A phenylalanine on a loop was the landmark of this site on TsaE, the tRNA threonylcarbamoyladenosine biosynthesis protein from Brachyspira. The loop ran into a strand, with charged residues nearby.

Target sequence: MKKNIFTKKSNIENIEEIASFLCDTLKNGDLIIMKGNLGFGKTTFVRIFAKLLKSDDIVSSPSFTLINEYDIILKNEETILRHVDLYRLSSEDELNNIGFKDKIKERGITMIEWGDKFESYFDKPYYELEIEMLENEEKSRLYRINLIQ

The starting design, a 65-residue minibinder: SEAALRRARRVLEEMLAEAEAGTGNFNADEARLVRQFRRYVRRGDEVLIRVLAGDMARYIREVRQ

Predicted starting complex, target first:
Amino acid sequence: MKKNIFTKKSNIENIEEIASFLCDTLKNGDLIIMKGNLGFGKTTFVRIFAKLLKSDDIVSSPSFTLINEYDIILKNEETILRHVDLYRLSSEDELNNIGFKDKIKERGITMIEWGDKFESYFDKPYYELEIEMLENEEKSRLYRINLIQ
Amino acid sequence: SEAALRRARRVLEEMLAEAEAGTGNFNADEARLVRQFRRYVRRGDEVLIRVLAGDMARYIREVRQ
């Protein structure tokens, strides 16, 4: 079941309100599946989100890596942001081979780009972040956060 | 392949050694690979080391043609 729990139109470069909602909502072990077409701002969101959560790590240039971890502060606690990009994967077999289901349950929060390619793979509950482009508004996006349970 | 993963892991190990010695000359992608590899090695995270070796193997094929 999919339940919208947050909706906000915002500038792609200014996600403070969305980030604040996520910080209030997320806890260690939580999973966020990011939805949006190429160029809608998923990687940009992760970069800005990590910076707002006090990461000293550099999140730059489009990533070709499957998994990147960054140190963050969430609710005054040091933890990990696990950024995953499944764009290049063609099957769930690679995820199974590395024990990915167990990895995403570890300490930290996991944000997955292109995770909707394998939605049935992920155990519920999890969150979904939809980023939608608005017609005739180049820098604006509509952000929806849904609880999938 | 397992052989490609072993080669890629050796390349990452060499890059890390260069970074630790202060002799590495890495572009942004390579510097990120080294930072992630260092993090995973320090924790003994063999799962993420193997994932990163796969990423490195792909980088070698696509960037060092």

The binder laid its second and third helices against that phenylalanine, F64, and the target strand from I67 to D71. Every structure here was computed, and every effect on binding was judged from a predicted interface, not measured. Each mutation was made in the best design so far and carried forward only where noted.

## D to E at position 55

The binder's D55, on helix 3, lay against target T65 and hydrogen-bonded to the backbone of L66. Changing it to E was predicted to weaken binding. The mutant could not be placed reliably, but the extra methylene may have pushed the carboxylate past its backbone partner.

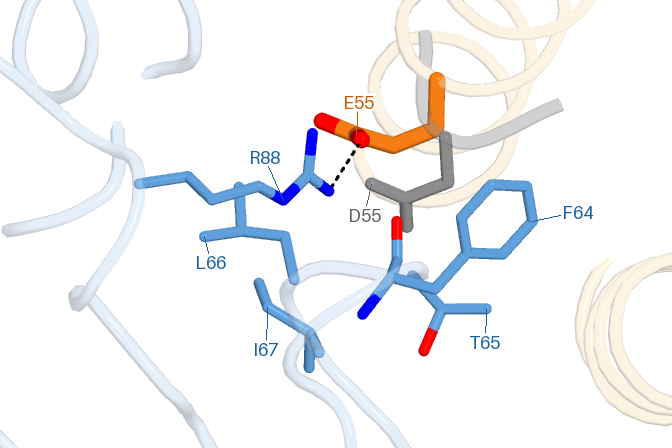
D (gray) to E (orange) at position 55, with target F64, T65, L66, I67 and R88 in blue. Only one of the repeated predictions is pictured each time, with dashes for its possible hydrogen bonds; the description keeps to bonds found in a majority of the models.

## L to D at position 48

L48, on binder helix 3, nestled against target I67, E69 and K103. Carrying D there, the binder formed a far weaker predicted interaction than the best design so far. No dependable pose emerged. The mutation probably cost hydrophobic packing while bringing a negative charge up to E69.

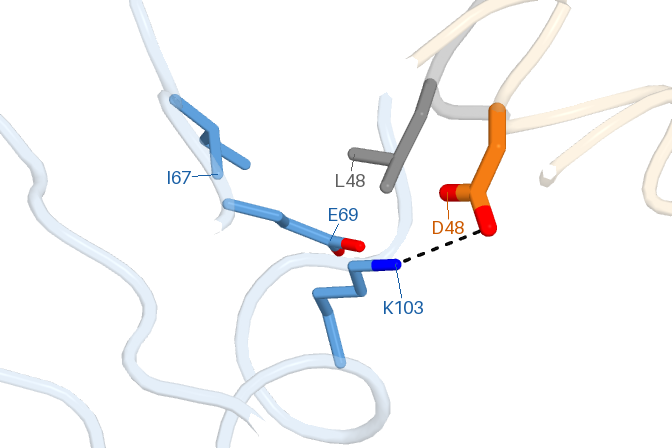
L to D at position 48, with target I67, E69 and K103.

## R to K at position 43

R43, on binder helix 2, made a salt bridge with target E69. With K in its place, the modelled interaction was essentially unaffected. Lysine kept the bridge, suggesting that either positive side chain would serve, while the binder's R39 traded its bridge to target D57 for one to E69.

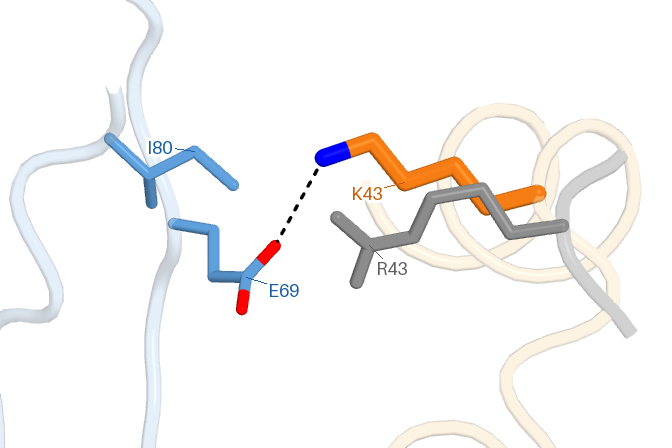
R to K at position 43, with target E69 and I80.

## D to L at position 55

Leucine replaced the binder aspartate that touched target T65 and bonded to the L66 backbone. In the prediction, this mutant fell far short of the best design so far. Its placement was uncertain, but a leucine side chain cannot hydrogen-bond, which was the likely trouble.

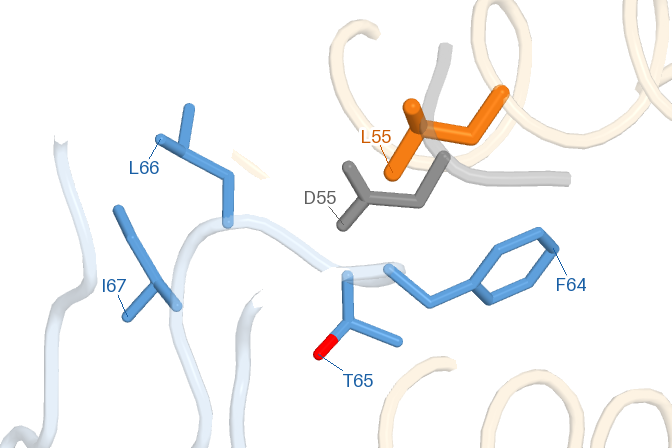
D to L at position 55, beside target F64 through I67.

## L to E at position 48

The binder's L48, in contact with target I67, E69 and K103, became glutamate. What followed was a large loss of predicted binding, with no trustworthy pose. The longer acid apparently suited this patch as poorly as aspartate had.

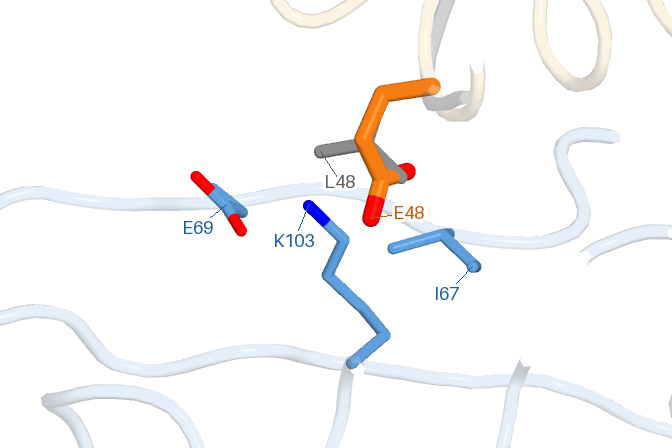
L to E at position 48, laid onto the earlier design's pose, with target I67, E69 and K103.

## V to Y at position 51

V51, on binder helix 3, sat against a hydrophobic cluster of target L66, I67 and I98. The tyrosine mutant was computed to perform far worse than the best design so far. Its contacts could not be assigned, though the ring was plausibly too large for the space valine filled.

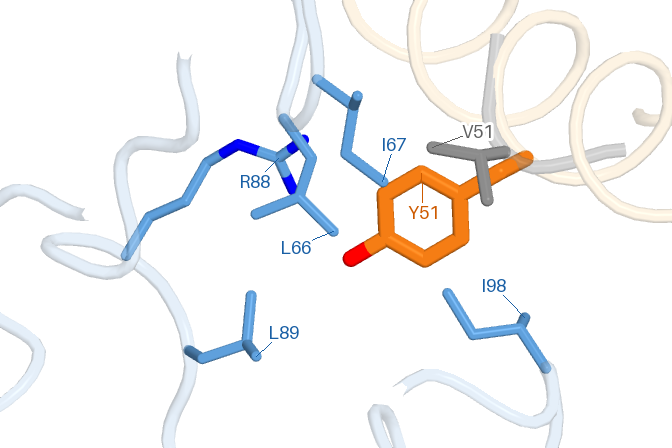
V to Y at position 51, with target L66, I67, R88, L89 and I98.

## L to V at position 48

Valine shortened the binder side chain that reached target I67, E69 and K103, keeping it hydrophobic. This greatly weakened predicted binding and left the pose in doubt. Leucine's reach and shape seemed to matter as well as its greasiness.

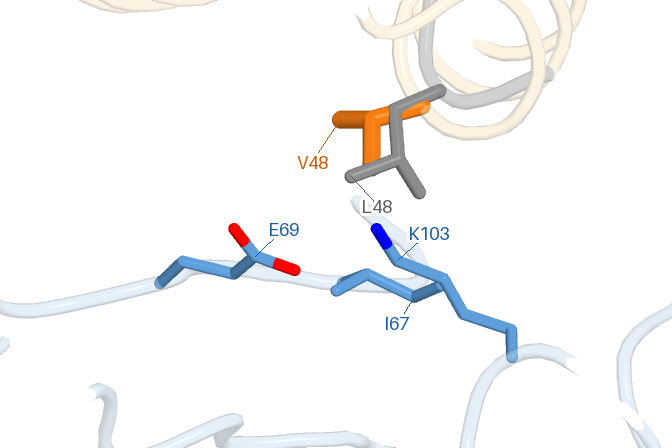
L to V at position 48, facing target I67, E69 and K103.

## L to Y at position 48

An aromatic ring replaced the same leucine against target I67, E69 and K103. With tyrosine, the binder's modelled interaction was weaker than that of the best design so far, and its geometry was unsettled. The penalty was smaller than for valine or the acids, perhaps because the ring recovered some packing.

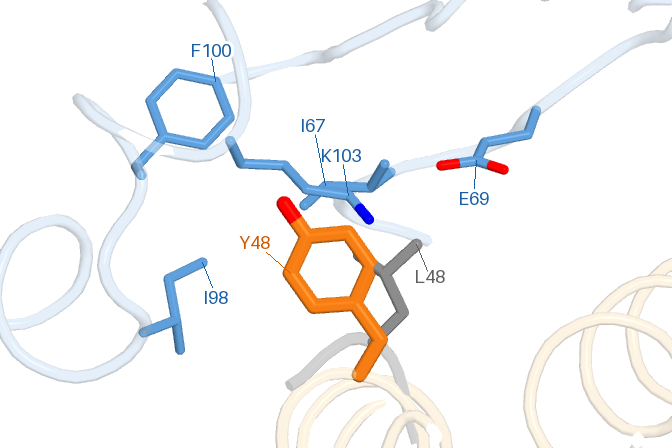
L to Y at position 48, with target I67, E69, I98, F100 and K103.

## R to E at position 43

This mutation reversed the charge of binder R43, the salt-bridge partner of target E69. The predicted interaction suffered. No clear pose was available, but repulsion from E69 would fit both this result and the tolerance for lysine.

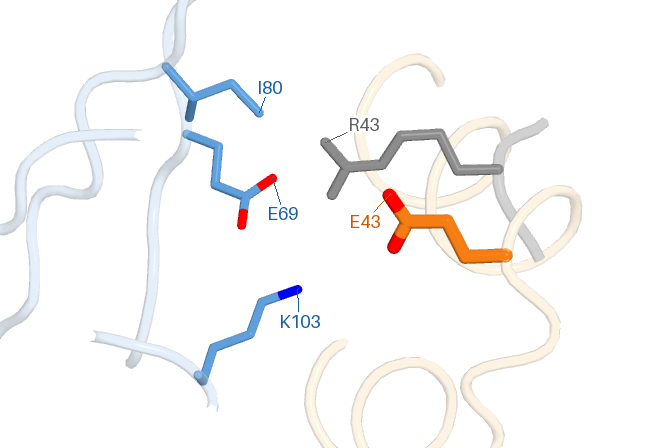
R to E at position 43, with target E69, I80 and K103.

## D to E at position 45

D45, in the loop between binder helices 2 and 3, paired with target K103 and lay near the like charge of E106. The glutamate mutant outperformed the best design so far in predicted binding and was carried forward.

E45 kept both neighbors and also approached target E69. The binder's R43 switched its bridge from E69 to D71, its R39 let go of D57, and its V47 lost contact with K103. These shifts offered no obvious explanation for the gain.

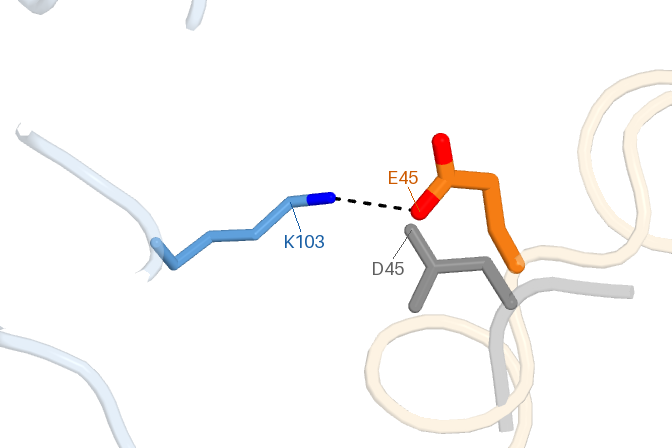
D to E at position 45, with target K103.

## R to F at position 58

R58, on binder helix 3, now hydrogen-bonded to the backbone of target F64, close to the positive R88. Changing it to phenylalanine impaired predicted binding. The ring rested on F64 and R88, and R88 moved its salt bridge from binder E62 to D55. Relieving the repulsion apparently did not repay the lost polar contacts.

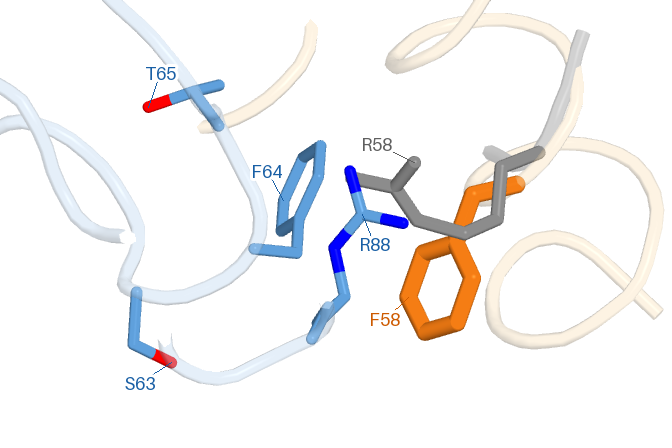
R to F at position 58, with target S63, F64, T65 and R88.

## D to N at position 55

Asparagine kept the size of binder D55, which met target T65 and the L66 backbone, but removed its charge. The mutant was predicted to perform far worse than the best design so far and had no reliable pose. Taken with glutamate and leucine, this suggested a need for both the carboxylate and its short reach.

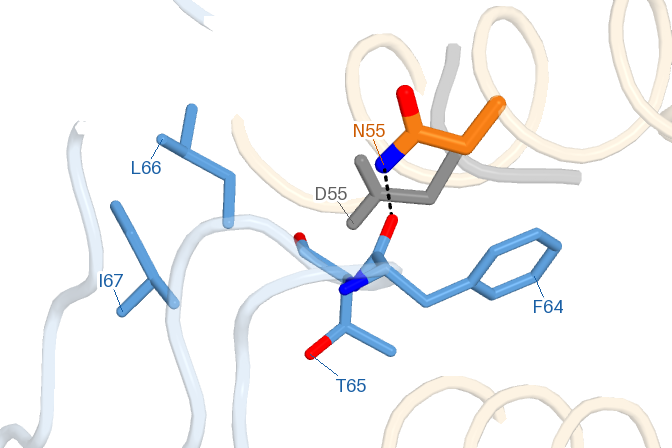
D to N at position 55, beside target F64 through I67.

## R to Q at position 32

R32, on binder helix 2, hydrogen-bonded to target S60. Glutamine there greatly strengthened predicted binding and was kept.

Q32 hydrogen-bonded to N68 and Y70 on the target strand, probably helped by an amide's ability to both donate and accept. Its neighbors adjusted too. Binder D29 gained a hydrogen bond to target S63, L33 moved from F64 to T65, and R35 exchanged a bridge with D57 for packing against I58. Binder Y40 lost a bond to the E69 backbone. This resettling may have contributed.

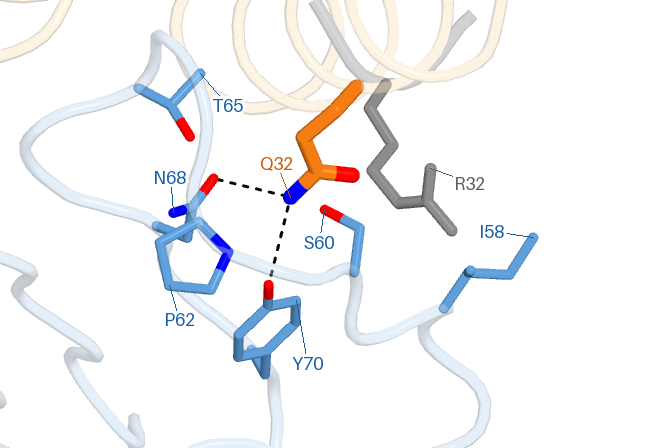
R to Q at position 32, with target I58, S60, P62, T65, N68 and Y70.

## D to Q at position 29

D29, on binder helix 2, bonded to target S63 and leaned on F64. With glutamine there, the computed interaction suffered. Q29 found no lasting partner, and a new contact between binder R58 and F64 seemingly failed to compensate.

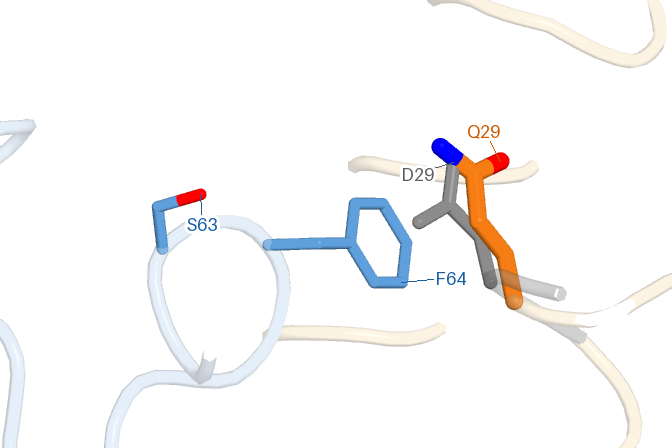
D to Q at position 29, with target S63 and F64.

## Y to F at position 40

Y40, on binder helix 2, lay against target E69 and hydrogen-bonded to the I67 backbone. The phenylalanine mutant surpassed the best design so far in the prediction and was carried forward. F40 kept the E69 contact and lost the bond. The contacts alone did not explain the gain, although burying the hydroxyl may have cost more than its bond returned.

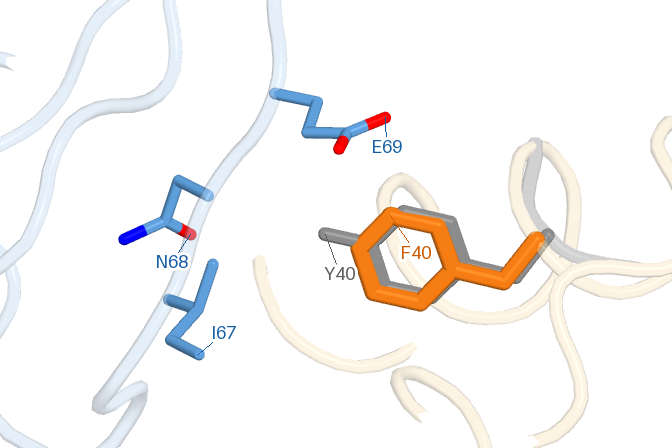
Y to F at position 40, with target I67, N68 and E69.

## E to D at position 45

The binder's E45, paired with target K103 near E69 and E106, was returned to aspartate. There was little net effect on predicted binding, and E45 stayed. D45 had the same partners, so glutamate's earlier advantage may have depended on the surrounding sequence.

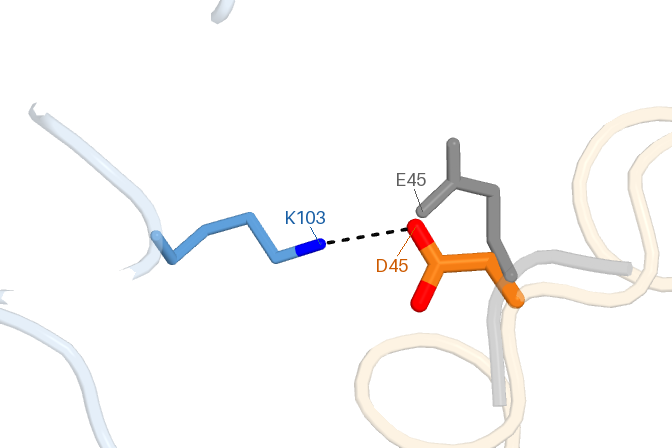
E to D at position 45, with target K103.

## V to E at position 63

V63, near the end of binder helix 3, touched target F64. The glutamate mutant was computed to bind far worse than the best design so far. E63 made no persistent contact, and binder E62 also came away from F64. A carboxylate was presumably poor cover for that nonpolar ring.

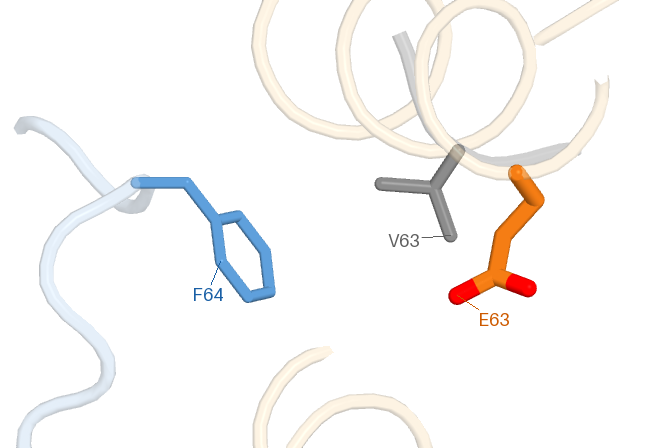
V to E at position 63, with target F64.

## R to E at position 7

R7, on binder helix 1, had no stable contact with the target. Reversing its charge left predicted binding about unchanged. E7 had no partner either, as expected for a position outside the interface.

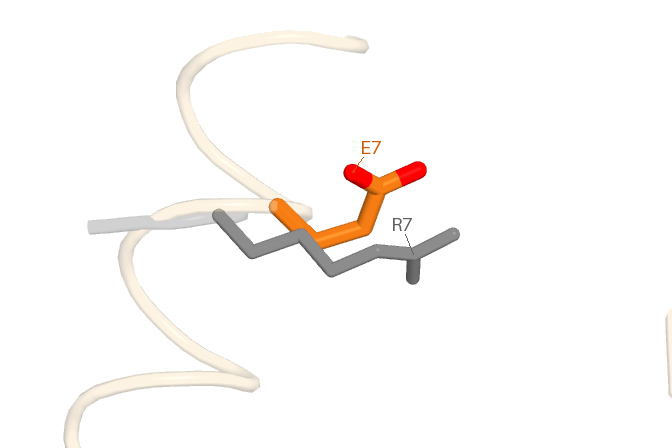
R to E at position 7, with no target residue close enough to draw.

## What the predictions favored

The best design overall carried R to Q at position 32, Y to F at position 40 and D to E at position 45. It had a confidently modelled interface and was predicted to bind far better than the start.

Final sequence: SEAALRRARRVLEEMLAEAEAGTGNFNADEAQLVRQFRRFVRRGEEVLIRVLAGDMARYIREVRQ

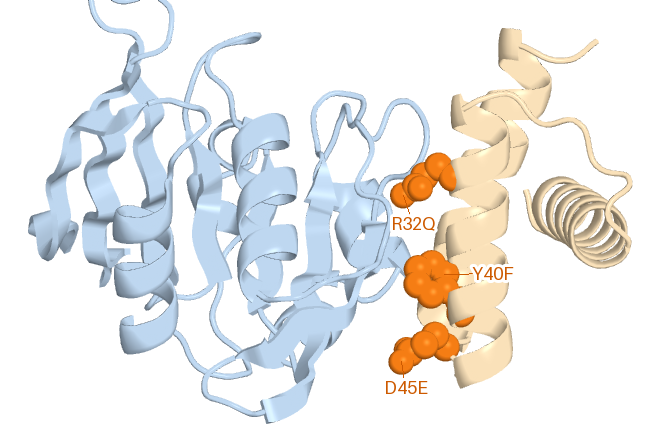
The final complex, with the target pale blue, the binder pale orange and the side chains that differ from the start as orange spheres.

On binder helix 3, the predictions favored a close fit: leucine at 48 against target I67, E69 and K103, compact valine at 51 against L66, I67 and I98, and aspartate at 55 for the L66 backbone. Around target F64, they preferred valine to an acid at binder position 63, aspartate to glutamine at 29, and arginine to phenylalanine at 58.

Along the target strand, they favored glutamine at binder position 32 for N68 and Y70, phenylalanine at 40 against E69, and a positive charge at 43 near E69 and D71. Either acid at 45 served target K103 in the final setting. The changes to avoid were acids at 43, 48 or 63, a smaller or bulkier residue at 48, a large ring at 51, and any change to the length or charge of D55.